Side-chain changes in a nanobody against a Klebsiella N-acetyltransferase

The starting design is a 124-residue nanobody that sits across strands and a neighbouring helix of its target, a MSMEG_0567/Sll0786 family nitrogen starvation N-acetyltransferase from Klebsiella pneumoniae. Every structure and binding outcome here is predicted by computation, and none is measured.

Target sequence: MNDYAGYTIKWVTLPWEREQAYALRRQVFCREQGLFADDDRDEIDDHAHLLVALGCVAGWHDRVVGTVRIHQQSPGVWLGSRLAVDAAYRRQGQLGPTLIRLAVCSAHALGCEAFYAQVQQ

Starting nanobody: QVQLQESGGGLVQTGGSLRLSCKASGRNFDIPIMAWSRQAPGKQREFVASIVSIDGRTYYSGSVKGRFTVSRDNAKETVYLQMNDLKPEDSAVYYCAALVNIYGGGRVDLGDYWGRGTQVTVSS

Backbone model:
Amino acid sequence: MNDYAGYTIKWVTLPWEREQAYALRRQVFCREQGLFADDDRDEIDDHAHLLVALGCVAGWHDRVVGTVRIHQQSPGVWLGSRLAVDAAYRRQGQLGPTLIRLAVCSAHALGCEAFYAQVQQ
Amino acid sequence: QVQLQESGGGLVQTGGSLRLSCKASGRNFDIPIMAWSRQAPGKQREFVASIVSIDGRTYYSGSVKGRFTVSRDNAKETVYLQMNDLKPEDSAVYYCAALVNIYGGGRVDLGDYWGRGTQVTVSS
Repeated sequence: MNDYAGYTIKWVTLPWEREQAYALRRQVFCREQGLFADDDRDEIDDHAHLLVALGCVAGWHDRVVGTVRIHQQSPGVWLGSRLAVDAAYRRQGQLGPTLIRLAVCSAHALGCEAFYAQVQQ
Repeated sequence: QVQLQESGGGLVQTGGSLRLSCKASGRNFDIPIMAWSRQAPGKQREFVASIVSIDGRTYYSGSVKGRFTVSRDNAKETVYLQMNDLKPEDSAVYYCAALVNIYGGGRVDLGDYWGRGTQVTVSS
């Protein structure tokens, strides 16, 4: 098993990327953490923007292994939330922080003046 | 690998209008976000407006909201900034910027690209 196969991060532009991001969130927040019963989707997902990390197998992207969402809470104030990383990609500890850094950069490209992260308990 | 070229700047009187264009060129890319920023002499660059390609959602700085409109023609890979009711404080070099998904070799990378800028001067 290759826990350290490469990955690349992109904005979601394809339906399968979105569906797999939601599936990863269900695995992490519903099954692993028990924070939600069946689905962690909420109204923010109707207008949030998603970044995903795509895992690579033999040089080809094959599945979503990380995701984070961002949205504007009020003018200039942006929130990042629902950070989820596939268990196989947590060992190095770099994917989560990388997703957050790019989420902040992406929010600033959209006019963010202040960025906050939502912490799940 | 991706180049952005602004056009449409110039000299205009207070209260006038200008339309800026930014055309993206290159291969194997799509652009989820295009944005306009501006910089006046001796000042820091500031955000003006942005548009998200997937859903057409737009964001504006408070200083231009209601006067400027950002729009996009995906078929031509071009974004526009319609600037109405121009004021002397709008004088600046206007830059097009993009966050770009770049594809190649079975991979995708997220890149940040900027144009060279176009001058807008609003006279009293």

Numbering runs sequentially along each chain, without an antibody scheme. The nanobody's CDR1 rests on target Trp11, CDR2 surrounds target His49 and Leu110, and CDR3 meets the strand from target Thr8 to Trp11 and the helix at Ser106 and Ala109. Framework Phe47 lies against target Leu110 and Gly111. All mutations are in the nanobody, and each variant is compared with the parent sequence, the best design up to that point.

What follows from Pro32 to Ile in CDR1 with Ser50 to Val in CDR2?

Result: A large predicted loss. In the parent sequence, Pro32 rests on target Trp11 and Ser50 on target Leu110, but the variant finds no reliable placement. Proline may help shape the loop, or branched valine may crowd Leu110; the pair cannot separate these possibilities.

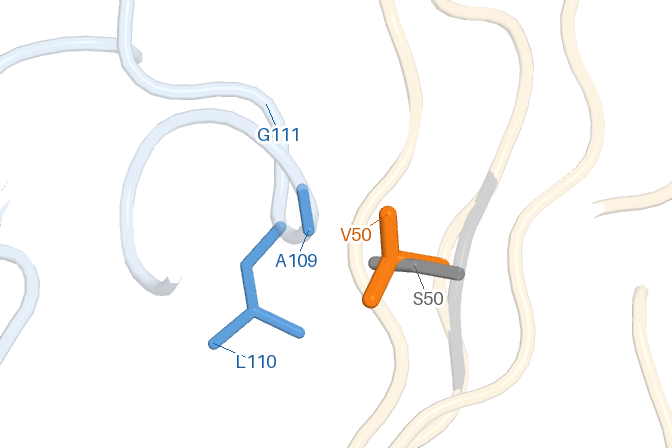
Ser50 to Val beside target Ala109, Leu110 and Gly111, with the old side chain gray, the new one orange and target residues blue. Here and below, any dashes link polar atoms that lie close in one sampled model; the text goes by what most predictions agree on, which may be fewer bonds.

How does Ile33 to Ser in CDR1 fare with Asp109 to Val in CDR3?

Result: The variant ranks lower. Ile33 lies against target Trp11 and Leu110, whereas Ser33 hydrogen-bonds to target His49 in a shifted pose. Val109 makes no lasting contact. Despite some new contacts, the nanobody's Phe47, Ser50 and Val52 all leave target Leu110, suggesting that the added hydrogen bonds do not repay the lost nonpolar packing.

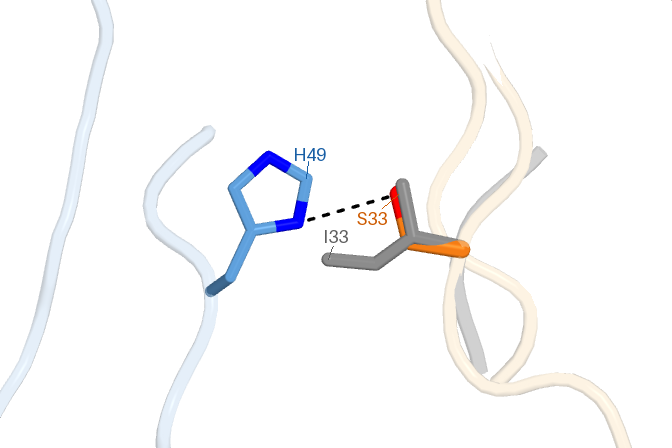
Ile33 to Ser, shown with target His49.

What about Asp30 to Thr and Ile33 to Thr, both in CDR1?

Result: Predicted affinity is much lower. Asp30 only grazes target Thr13, while Ile33 covers Trp11 and Leu110, and the variant has no dependable pose. Threonine keeps isoleucine's branching but adds a hydroxyl, which plausibly suits that greasy patch poorly.

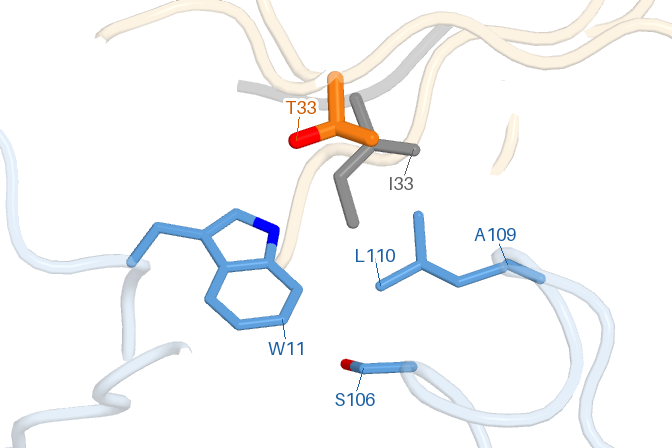
Ile33 to Thr among target Trp11, Ser106, Ala109 and Leu110.

What happens in CDR3 with Asn101 to Asp and Tyr103 to Ser?

Result: The predicted effect is strongly negative. Asn101 lies against target Lys10 and hydrogen-bonds to the Trp11 backbone, and Tyr103 hydrogen-bonds to Lys10. No convincing complex emerges after the change. Aspartate lacks asparagine's amide donor and serine lacks tyrosine's reach, so either could loosen the hold on this strand.

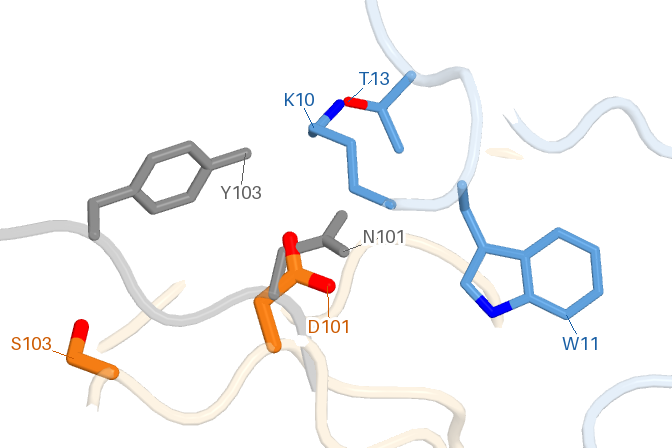
Asn101 to Asp and Tyr103 to Ser near target Lys10, Trp11 and Thr13.

How does Asp30 to Tyr in CDR1 do with Asp112 to Leu in CDR3?

Result: A predicted gain, and this variant becomes the parent sequence. Tyr30 packs against target Thr13, which aspartate only brushed, and Leu112 comes just within reach of target Ala109. Asn101 adds a hydrogen bond to the target's Ile9 backbone, while Ile54 leaves Thr13. Replacing two peripheral charges with larger, uncharged groups may help, though neither is tested alone.

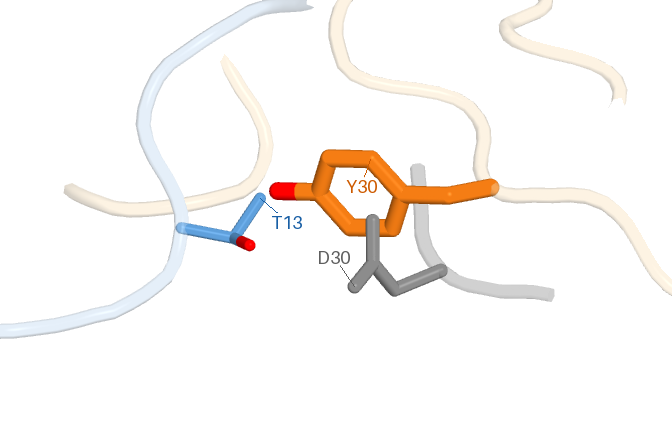
Asp30 to Tyr beside target Thr13.

What do Arg57 to Ile and Tyr59 to Arg do in CDR2?

Result: This variant ranks far lower. Arg57 hydrogen-bonds to target His49 and the His47 backbone. Tyr59 also bonds to His49 while lying against target Gln72, Trp78 and Leu110. Isoleucine cannot donate those bonds and arginine lacks the ring, which may be why no trustworthy pose remains.

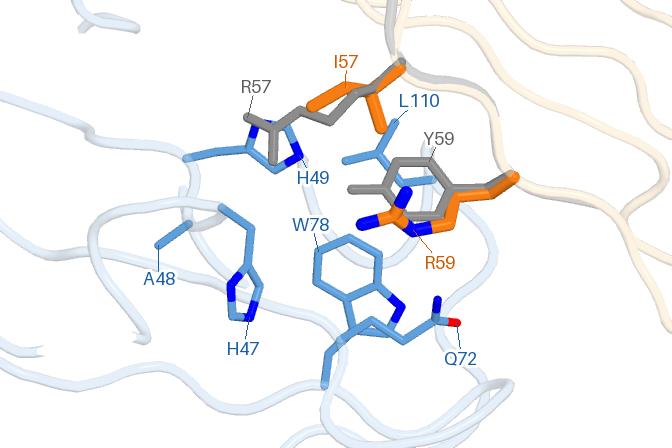
Arg57 to Ile and Tyr59 to Arg with target His47, His49, Gln72, Trp78 and Leu110.

And Ser50 to Leu with Arg57 to Glu, also in CDR2?

Result: The predicted loss is large. The model cannot settle on a placement. Leucine adds bulk where little Ser50 already meets target Leu110, and glutamate replaces Arg57's donors with acceptors beside target His47 and His49. Crowding and lost hydrogen bonds are both plausible causes.

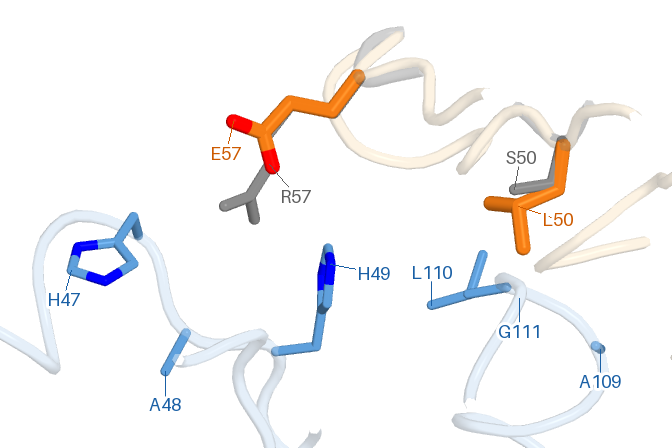
Ser50 to Leu and Arg57 to Glu near target His47, His49 and Leu110.

What comes of Tyr59 to Thr in CDR2 with Val108 to His in CDR3?

Result: Predicted affinity falls sharply. The variant's position on the target is uncertain. Threonine retains a hydroxyl but is probably too short to span target His49, Gln72 and Trp78 as tyrosine does. Histidine also puts a polar ring where Val108 rests on target Thr8.

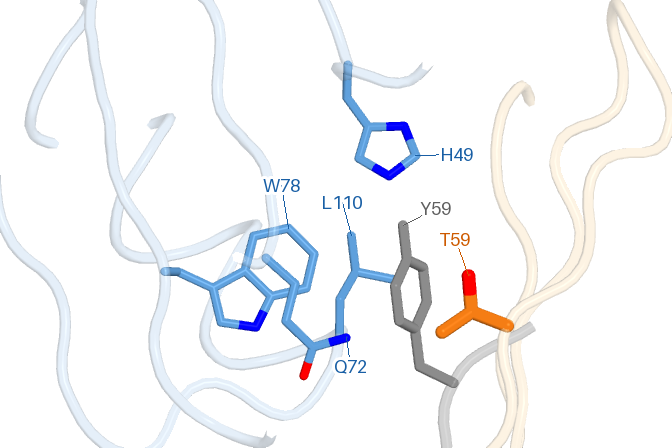
Tyr59 to Thr among target His49, Gln72, Trp78 and Leu110.

How does Tyr30 to His in CDR1 fare with Asp55 to His in CDR2?

Result: It ranks much lower. Tyr30 packs on target Thr13 and Asp55 only skims target His49, yet the variant has no reliable pose. Such modest contacts do not explain so large a drop.

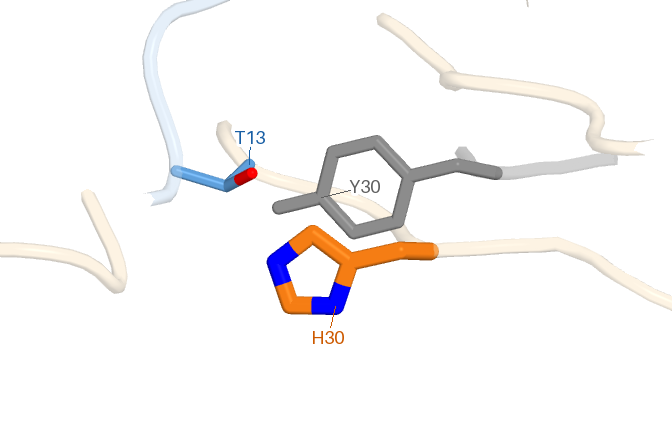
Tyr30 to His beside target Thr13.

What is the effect of Pro32 to Arg in CDR1 with Tyr59 to Glu in CDR2?

Result: The predicted effect is heavily negative. Both mutations put charges where rings meet the target, Pro32 at Trp11 and Tyr59 at Trp78 and Leu110. Burying charge is costly, which could explain the absence of a credible complex.

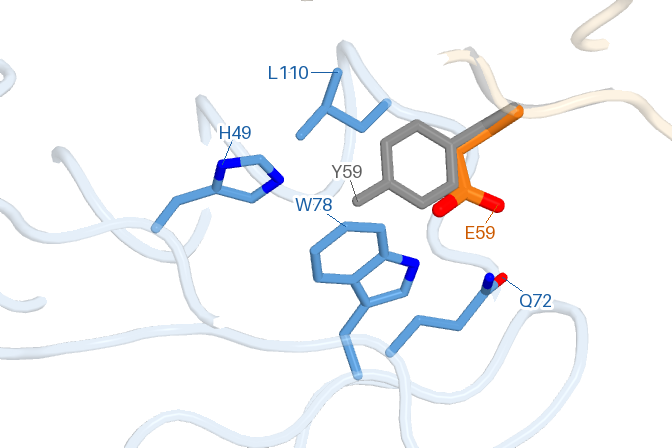
Tyr59 to Glu with target His49, Gln72, Trp78 and Leu110.

What about Pro32 to Phe in CDR1 with Val108 to Gln in CDR3?

Result: Predicted affinity is higher, and both mutations enter the parent sequence. Where proline meets only target Trp11, Phe32 reaches Ile9, Lys10, Trp11, Leu51 and Leu102. Its backbone also hydrogen-bonds to Trp11, something proline, with no amide hydrogen, is less equipped to do. Gln108 trades packing on target Thr8 for a hydrogen bond to the Tyr7 backbone. Ser50 gains a bond to the target's Leu110 backbone and Ile54 settles against Trp11 and Thr13, while Asn101 loses its hold on Ile9 and Lys10. The ring appears to fill a largely hydrophobic hollow, although the gain belongs to the pair.

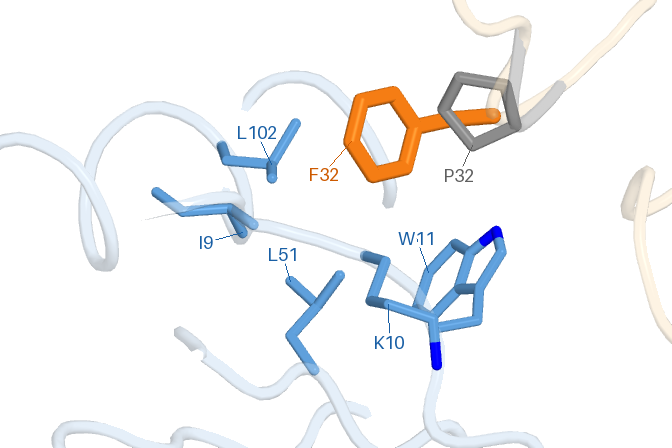
Pro32 to Phe among target Ile9, Lys10, Trp11, Leu51 and Leu102.

How do Ile33 to Val in CDR1 and Leu110 to Phe in CDR3 compare?

Result: The variant ranks higher and becomes the parent sequence. Val33 keeps isoleucine's contacts with target Ala109 and Leu110 but gives up Trp11 and Ser106. The nanobody's Phe110 lies against target Arg101 and Leu102 as its leucine did, without the backbone hydrogen bond to Arg101. Tyr30 gains a bond to the target's Trp11 backbone. Valine may leave more room beside Phe32, and the new ring may cover the helix better, but the contacts do not settle this.

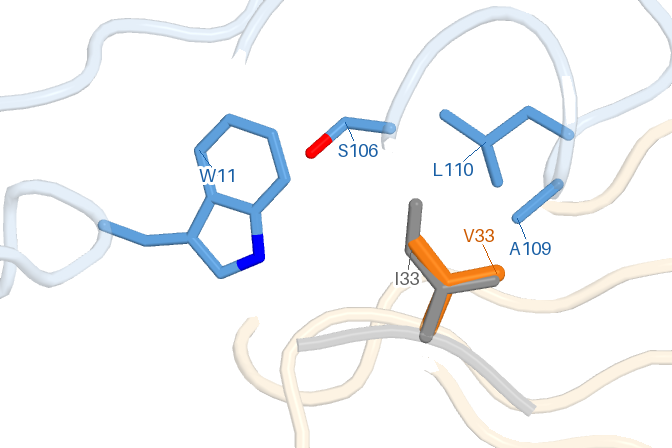
Ile33 to Val with target Trp11, Ser106, Ala109 and Leu110.

What follows from Val33 to Leu in CDR1 with Asp55 to Gln in CDR2?

Result: A steep predicted loss. No dependable pose is found. Leucine is nonpolar like valine but branches farther out, so it may fit badly against target Ala109 and Leu110. Removing Asp55 could also matter, despite its faint contact with target His49.

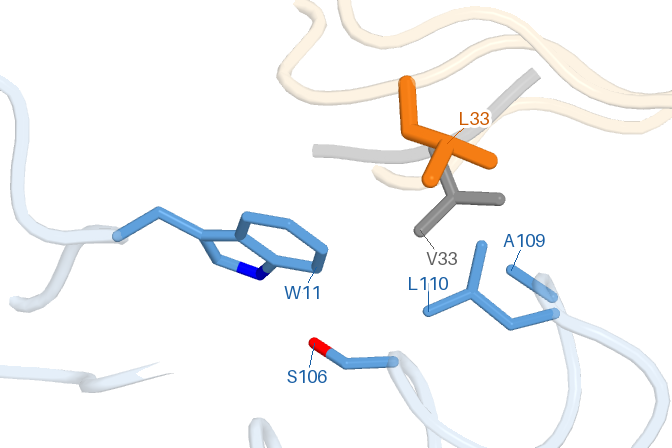
Val33 to Leu near target Trp11, Ser106, Ala109 and Leu110.

What do Ser53 to Tyr in CDR2 and Arg107 to Tyr in CDR3 bring?

Result: The ranking is about the same, so the parent sequence stays. Tyr53 loses serine's glancing touch on target Trp11. Tyr107 packs on target Gly6 and Tyr7, where arginine has no lasting contact, but Gln108 loses both its packing and its hydrogen bond at Tyr7. One contact seems to replace another.

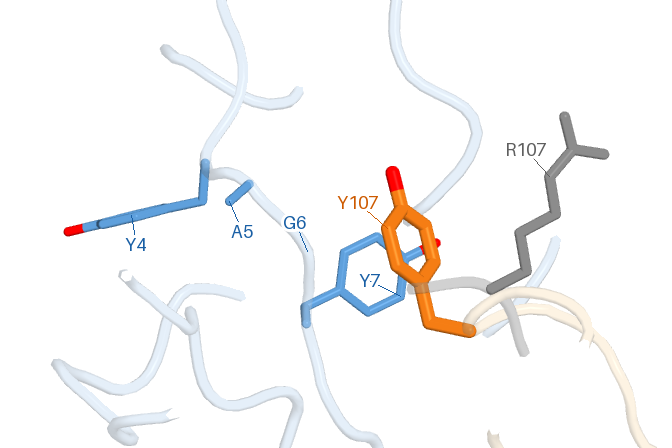
Arg107 to Tyr beside target Tyr4, Ala5, Gly6 and Tyr7.

What happens with Phe32 to Ala in CDR1 and Gln108 to Val in CDR3?

Result: Predicted affinity is far lower. Ala32 touches only target Trp11, leaving the hollow by Ile9, Leu51 and Leu102. Val108 exchanges target Tyr7 for its original contacts with Thr8 and Lys10. The pose shifts, and Tyr30 and Ser50 lose their hydrogen bonds to the target backbone. This fits an anchoring role for Phe32, though position 108 again changes with it.

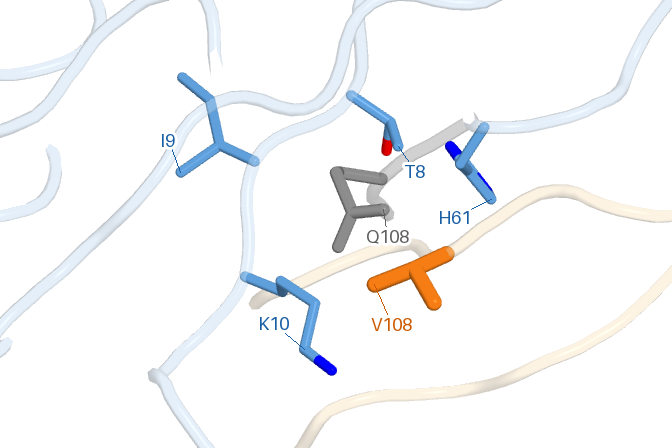
Gln108 to Val with target Thr8, Ile9 and Lys10.

How does Asp55 to Phe in CDR2 do with Leu99 to Glu in CDR3?

Result: It ranks far lower. Leu99 lies along target Leu102, Cys105 and Ser106. Glu99 hydrogen-bonds to Ser106 but loses Leu102, and Phe55 merely brushes target Val12 instead of His49. Arg57 also loses its bonds to target Ala48 and His49. The new hydrogen bonds apparently cannot offset a charge on this mostly nonpolar surface, a disturbed CDR2, or both.

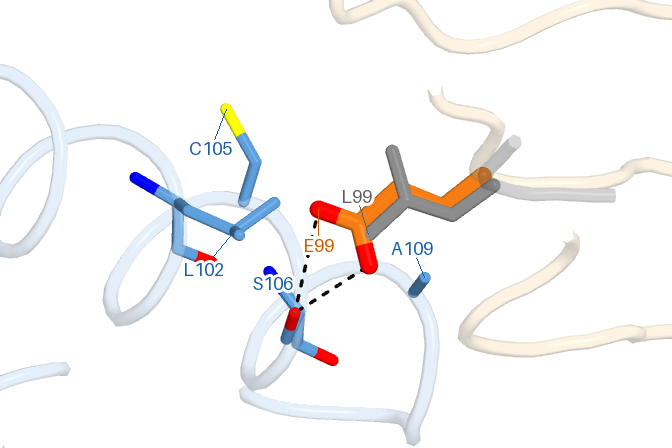
Leu99 to Glu along target Leu102, Cys105, Ser106 and Ala109.

What about Tyr59 to Trp in CDR2 with Leu99 to Tyr in CDR3?

Result: The predicted effect is strongly negative. The variant cannot be placed reliably. Tryptophan lacks the hydroxyl Tyr59 can offer target His49, and both mutations enlarge side chains already pressed against the target, so overpacking is possible.

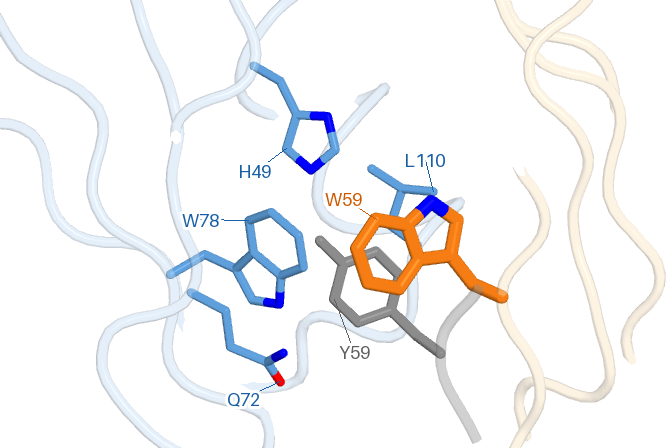
Tyr59 to Trp among target His49, Gln72, Trp78 and Leu110.

The best design overall is the variant that introduces Val33 and Phe110, carrying Tyr30, Phe32, Gln108 and Leu112 from earlier steps. It ranks far higher than the start, and its interface is predicted with confidence.

Final nanobody: QVQLQESGGGLVQTGGSLRLSCKASGRNFYIFVMAWSRQAPGKQREFVASIVSIDGRTYYSGSVKGRFTVSRDNAKETVYLQMNDLKPEDSAVYYCAALVNIYGGGRQDFGLYWGRGTQVTVSS

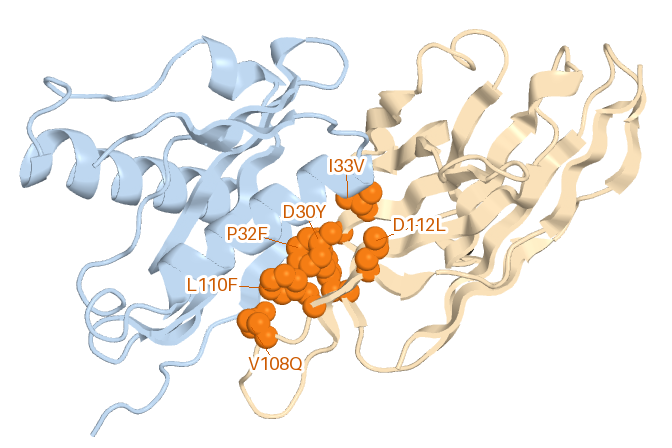
The whole final complex, with the target pale blue, the nanobody pale orange and side chains that differ from the start as orange spheres.

Since mutations come in pairs, each preference is an inference. The predictions favor a binder that covers the target's nonpolar surface with closely fitted side chains: an aromatic Phe32 between target Ile9, Trp11, Leu51 and Leu102, a compact Val33 against target Ala109 and Leu110, and hydrophobic Leu99 and Phe110 along the helix. Around that core they favor Tyr30 and Gln108 bonding to the target's backbone, a small Ser50 beside target Leu110, and Arg57 and Tyr59 holding target His49. They disfavor polar or charged groups in the nonpolar core, extra bulk at 50 or 99, and leucine at 33. Asp55, Arg57 and Tyr59 are best left alone, as every variant that replaces one of them ranks far lower.